# Substitutions in an antibody Fv against a DUF493 protein

The target was a DUF493 domain-containing protein from Flavobacteriaceae: MLLFCLEMDKKTEEFYIRLKEELSTTSVWPSEYLYKFIVPTSPKKIEEVENAFDNIGAVIQTKQSKNAKYTSVSINVMMESPEHVIEKYIEVSSIEGIISL

The starting Fv, with its heavy (HC) and light (LC) chains each numbered sequentially: VH: EVQLVQSGAEVKKPGASVKVSCKASGYTDTFYYIHWVRQAPGQGLEWIGYIIPVVEFATYRRKFQGRVTMTADTSTSTVYMELSSLRSEDTAVYYCARQEFYEGYLQYWGQGTLVTVSS VL: DVQVTQSPSSLSASVGDRVTITCRSSQSNALTLGSNSVSWYLHKPGKAPQLLIYETSKRASGVPDRFSGSGSGTDFTLTISSLQPEDFATYYCQQLDRDSSTFGQGTKVEIK

Backbone model:
């Protein structure tokens, strides 16, 4: 159980390091950034994702899967830096069952 | 190494539907995308959409919205693409392709499935 | 949708030639992983497409050193430094986003 969680955390950490480097070298900041998350359909989980982007001018759209078991949350938002992008990924990463696309 | 094996060629009449399968072998990771891409005769590659099998979440190109449905059976590592209301312009080779989680490219491709729509 | 335009649509070349294909994307900003990057594919009739280059400049496993990729922002280039007989094919660039994917229209490389 814990070993499986550790493997996901490590792969995700390596992804964030790589993404931060890519964003730093390929984009000018501040810049618009598109997040897309998939969560198990739950008012609480959807709210947790949305709250991470409160008061920063985010445009948020949600869409349920055909069977409504999962909800995608798309967020377009002005980000100040690659670090700011990564901080938001980390902030929502604790939401159970979240998939960051 | 992942291998993608698609179902065989289909011949359909206008107005019918077709369902193409794509079975993965050699790798059992649960988080990945299966894309569908087609090539009509004399044309380039055209993206149709993708599905994330583990959550059965699909996204389709707007052109195909309403005519395409993607589904998955994770117990057999198989995804399906169904295209309805077929017309002659849908004659093409249909490919499935796999994108690994956290990657931005299509590394593994199926062999292609020819779908011919003729009266 | 992102538009991706390749240039040229076709070209004729001889074995040993240096070949350059360009790819221009309509969208350059801060979309997701590899947002300002492209992939390149080789496609021959009757075969599945084959990944050549990913993340703008990284060669896929088994791809010869004569293939290289470069670019940034909206402009990307595939270069074949010394064309070989097996390189006559159609080449596609692709920009993949979390909601969509767009292929260029293709560049057919023909023997002169």

All structures and binding outcomes here came from computation, not experiment.

## The target's helix and strands

Step 1 changed I to V at HC position 52 and Y to F at HC position 102. Versus the parent (the best design so far), this variant was predicted to be the weaker binder. HC V52 only grazed target L101, where isoleucine had packed. HC F102 still lay against target K11, T12 and F15 and gained a backbone hydrogen bond to R18, but lost the hydrogen bond to T12. Either loss could have mattered.

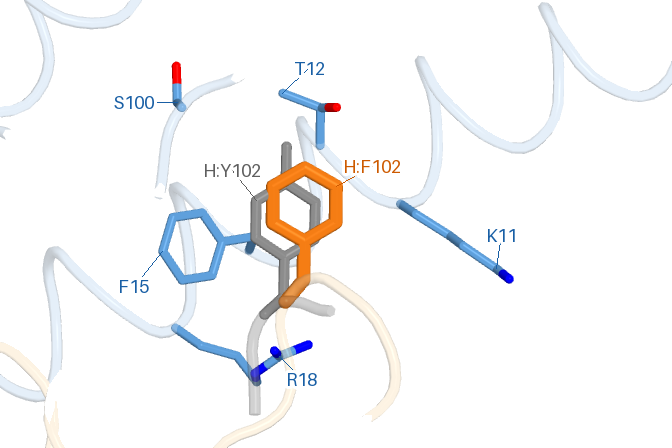
Y to F at HC position 102, with the old side chain gray, the new one orange, and target K11, T12, F15 and R18 blue. Here and below, any dashes link polar atoms that lie close in one sampled model; the description keeps to bonds found in a majority of the models.

Step 2 changed T to A at LC position 32 and D to S at LC position 99. With both made, predicted binding was severely compromised. LC D99 had packed against target K36 and formed a salt bridge with it, whereas serine offered only a hydrogen bond. LC position 32 hardly reached the target either way, so the lost charge pair seemed the likelier cause.

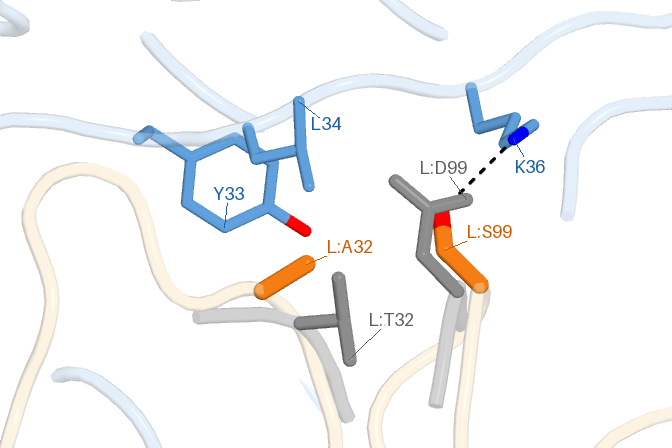
T to A at LC position 32 and D to S at LC position 99, with target Y33, L34 and K36.

## CDR-H2 and CDR-L1

Step 3 paired V to W at HC position 55 with T to A at LC position 32. When these were applied, modelled binding weakened. Tryptophan kept valine's contact with target Y70 and added I38 and I99, while LC A30 and L31 gained contacts around target S31 and E32. These gains did not explain the decline.

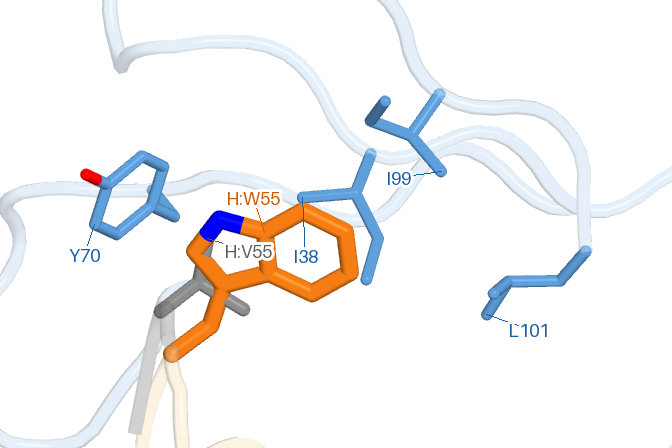
V to W at HC position 55, with target I38, Y70 and I99.

Step 4 changed T to K at LC position 32 and L to P at LC position 33. Bearing both substitutions, the Fv was expected to bind about as strongly as before, and the parent stayed. Lysine found no stable partner. Proline lay against target E32 and Y33, whereas leucine had met F15, perhaps an even trade.

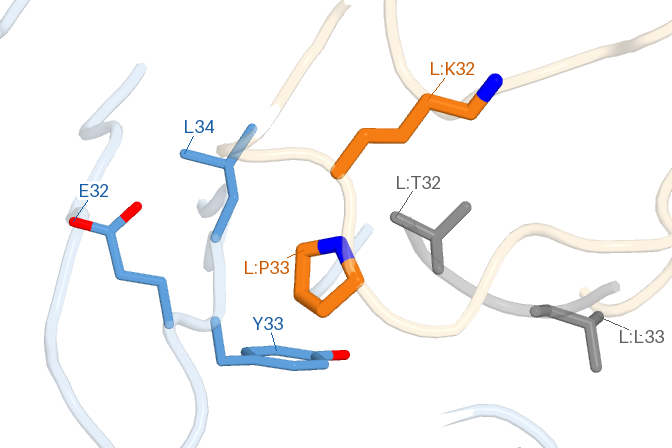
T to K at LC position 32 and L to P at LC position 33 near target E32, Y33 and L34, with the old binder overlaid on the new pose.

Step 5 combined V to Y at HC position 55 with A to H at LC position 30. This variant was modelled as roughly the parent's equal and was not kept. Tyrosine added target I38 and I99, and histidine reached E32 and L34. However, HC Y33 stopped packing against target L101, as did LC R98 against target L34, possibly cancelling the gains.

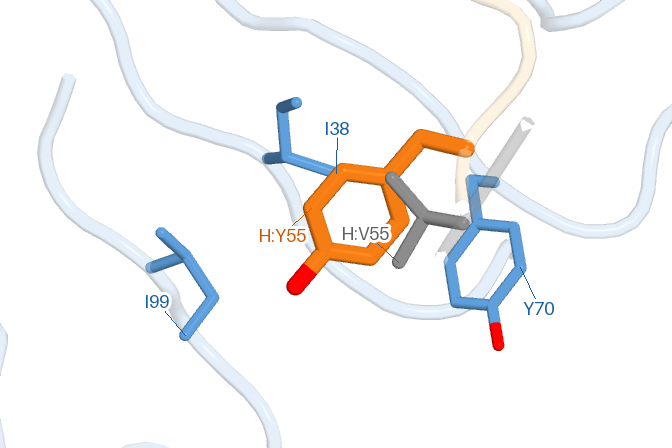
V to Y at HC position 55, with target I38, Y70 and I99.

## CDR-H3 and the target's C-terminus

Step 6 changed F to W at HC position 101 and Y to W at HC position 102. Against the parent, this was the weaker predicted binder. HC W101 kept target I99 and added L101, but HC W102 held only target F15, giving up K11 and T12. The larger ring at position 102 may have fitted that helix poorly.

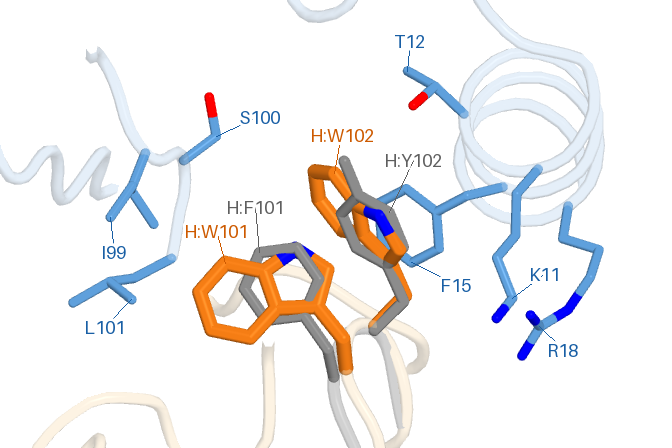
F to W at HC position 101 and Y to W at HC position 102, with target K11, T12, F15, I99 and L101.

Step 7 changed F to Y at HC position 101 and N to F at LC position 36. Predicted binding was essentially untouched, so the parent stayed. Tyrosine kept target I99 and added a hydrogen bond to the S100 backbone. LC F36 reached target E22 and T26, where asparagine had made no lasting contact. Again, added contacts brought no clear benefit.

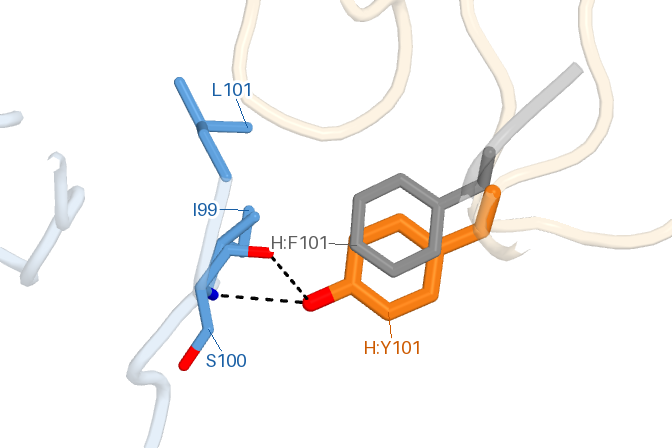
F to Y at HC position 101, with target I99, S100 and L101.

## CDR-H1 and the light-chain loops

Step 8 changed F to T at HC position 31 and L to P at LC position 33. Once these were applied, computed binding strengthened, and the variant became the parent. The smaller threonine still packed against target I99, and proline met L19 where leucine had met F15. HC V55 also gained target I38. Proline restricts the backbone and may have settled its loop, but the version in step 4 had brought no gain, so it could not take sole credit.

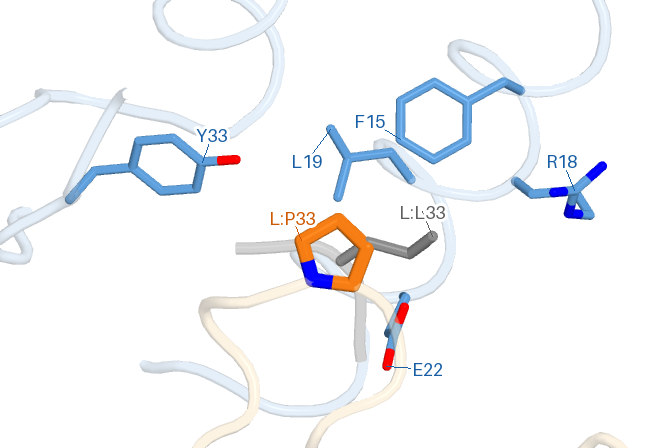
L to P at LC position 33, with target F15, L19 and Y33.

Step 9 changed T back to F at HC position 31 and V to Y at HC position 55. Carrying these substitutions, the Fv was predicted to bind less strongly. Phenylalanine only brushed target I99, tyrosine met the same residues as valine, and HC E103 lost its salt bridge to target R18. Since HC Y55 had been tolerated in step 5, suspicion fell more on HC F31.

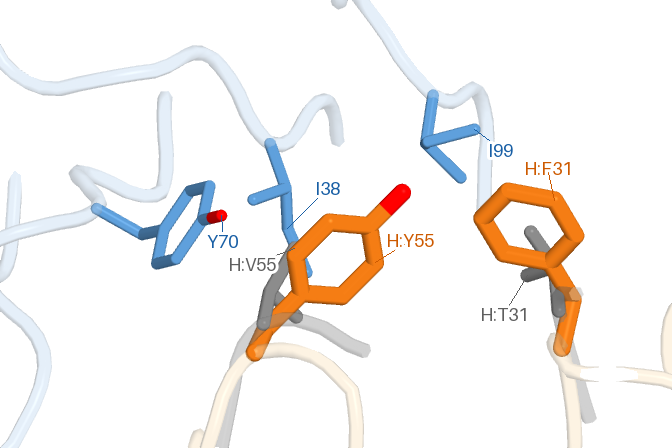
T to F at HC position 31 and V to Y at HC position 55, with target I38, Y70 and I99.

Step 10 changed F to D at HC position 101 and R to L at LC position 98. The variant was modelled as a far worse binder than the parent. It could not be placed reliably, so its contacts were unknown. In the parent, HC F101 had covered target I99 and L101, and LC R98 had hydrogen-bonded to the backbone of target L34 and L101. Leucine's side chain cannot make such bonds, and aspartate may have put a charge against nonpolar surface.

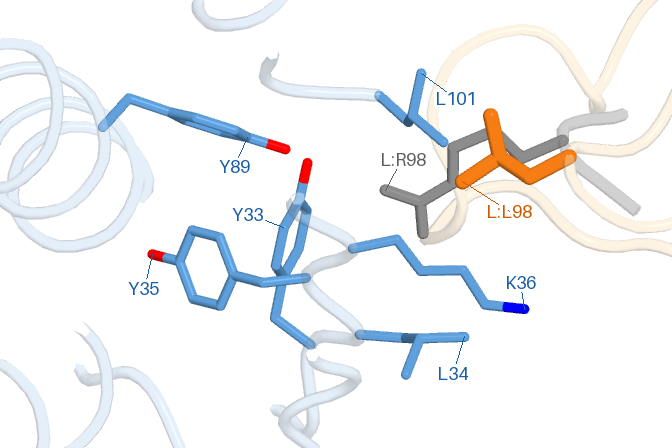
R to L at LC position 98, with target L34, K36 and L101.

Step 11 changed E to M at HC position 100 and P to N at LC position 33. Next to the parent, this was expected to be the weaker binder. Methionine merely skimmed target K11, and the polar asparagine gave up proline's packing against L19. HC Y102 also lost target K11 and T12, and HC E103 lost its salt bridge to target R18, suggesting a looser hold along the helix.

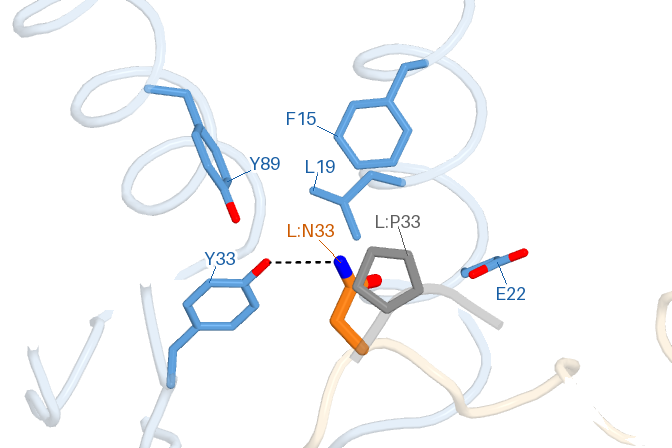
P to N at LC position 33, with target F15, L19 and Y33.

Step 12 changed T to F at HC position 31 and Y to M at HC position 33. With this pair in place, predicted binding was compromised. Phenylalanine again made little contact with target I99, and HC V55 lost target I38. HC position 33 hardly met target L101 before or after, which again pointed toward position 31.

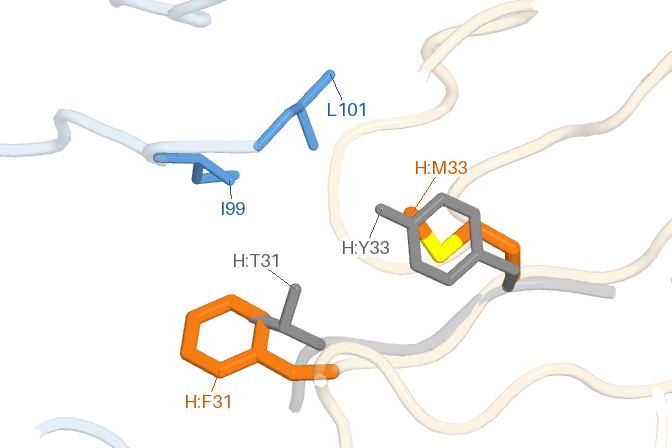
T to F at HC position 31 and Y to M at HC position 33, with target I99 and L101.

## CDR-H2 and CDR-H3

Step 13 changed V to A at HC position 55 and F to Q at HC position 101. When both were applied, modelled binding strengthened, and they were carried forward. Alanine kept only target Y70. Glutamine exchanged packing against target I99 and L101 for hydrogen bonds to K11 and the S100 backbone, while HC F57 spread onto target K63 and Q64. A neutral amide may have suited this partly polar site, though its effect was not isolated.

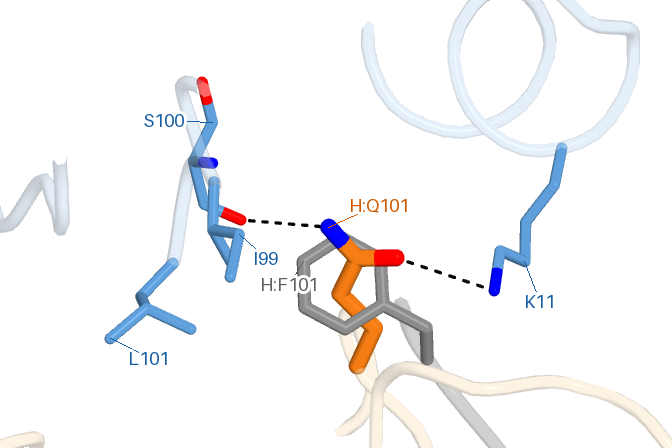
F to Q at HC position 101, with target K11, I99, S100 and L101.

Step 14 changed F to Y at HC position 57 and G to Y at HC position 104. Bearing these, the Fv was predicted to bind more strongly and became the parent. HC Y57 kept target I38 and S72, leaving K63, Q64 and S65 for L101. HC Y104 only grazed target F15. Elsewhere, HC T31 gained target I99 and LC N36 gained target T26, though HC D29 and Q101 lost their bonds to target K11. The benefit may have come from a broader resettling of the interface.

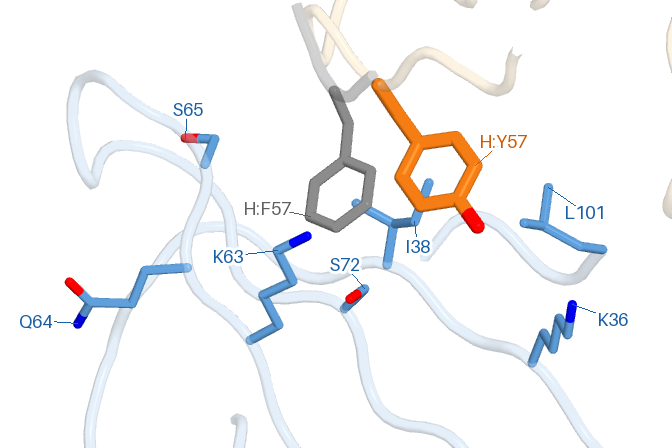
F to Y at HC position 57, with target I38, S65, S72 and L101.

Step 15 changed T to V at HC position 31 and Y to M at HC position 102. The variant was computed to be about as good a binder as the parent, which stayed. Valine, similar in shape to threonine, kept target I99. Methionine preserved tyrosine's contacts with target T12, F15 and R18 and added K11, suggesting that a ring was not essential.

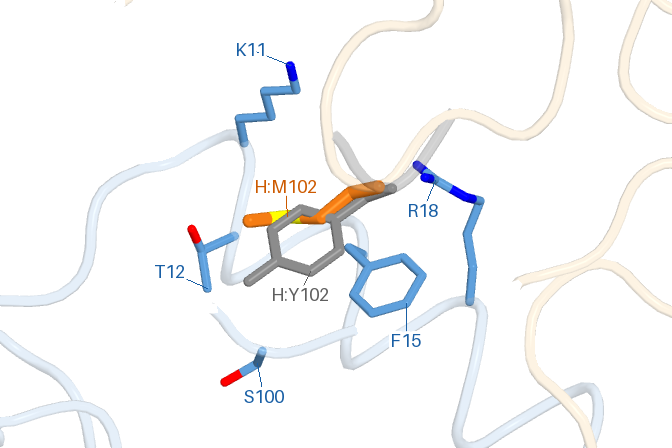
Y to M at HC position 102, with target K11, T12, F15 and R18.

## The whole interface

The best design came from step 14 and was predicted to bind far better than the start. It carried HC T31, A55, Y57, Q101 and Y104, plus LC P33: VH: EVQLVQSGAEVKKPGASVKVSCKASGYTDTTYYIHWVRQAPGQGLEWIGYIIPVAEYATYRRKFQGRVTMTADTSTSTVYMELSSLRSEDTAVYYCARQEQYEYYLQYWGQGTLVTVSS VL: DVQVTQSPSSLSASVGDRVTITCRSSQSNALTPGSNSVSWYLHKPGKAPQLLIYETSKRASGVPDRFSGSGSGTDFTLTISSLQPEDFATYYCQQLDRDSSTFGQGTKVEIK

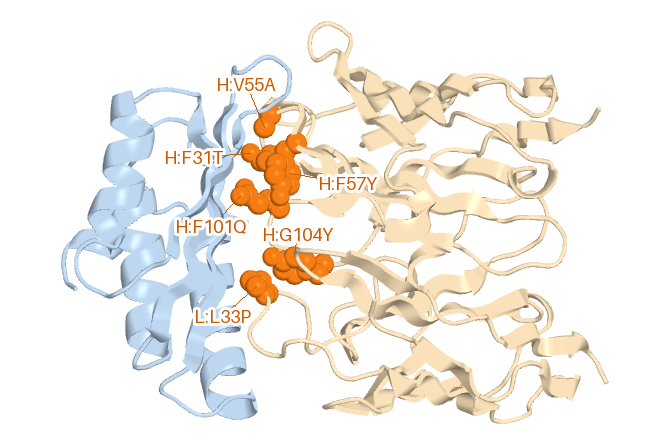
The final complex, with the target pale blue, the binder pale orange and side chains that differ from the start as orange spheres.

Because substitutions came in pairs, each preference remained an inference. On the target's strands, the predictions favored an acid at LC position 99 for target K36, and arginine at LC position 98 to bond with the target L34 backbone. They also favored tyrosine at HC position 57 over target I38, S72 and L101, and a small residue at HC position 55 beside target Y70.

At the target's C-terminus, they favored compact threonine or valine at HC position 31 against target I99, and glutamine at HC position 101 for the target S100 backbone. Along the helix, they favored tyrosine or methionine at HC position 102 and proline at LC position 33, covering target T12, F15 and L19, while the unvaried LC E55 paired with target R18.

The changes most worth avoiding were the loss of LC R98 or D99 and an acid at HC position 101, which accompanied the largest predicted drops. Phenylalanine at HC position 31, asparagine at LC position 33 and tryptophan at HC positions 55, 101 or 102 also went with weaker predicted binding, sometimes despite added contacts.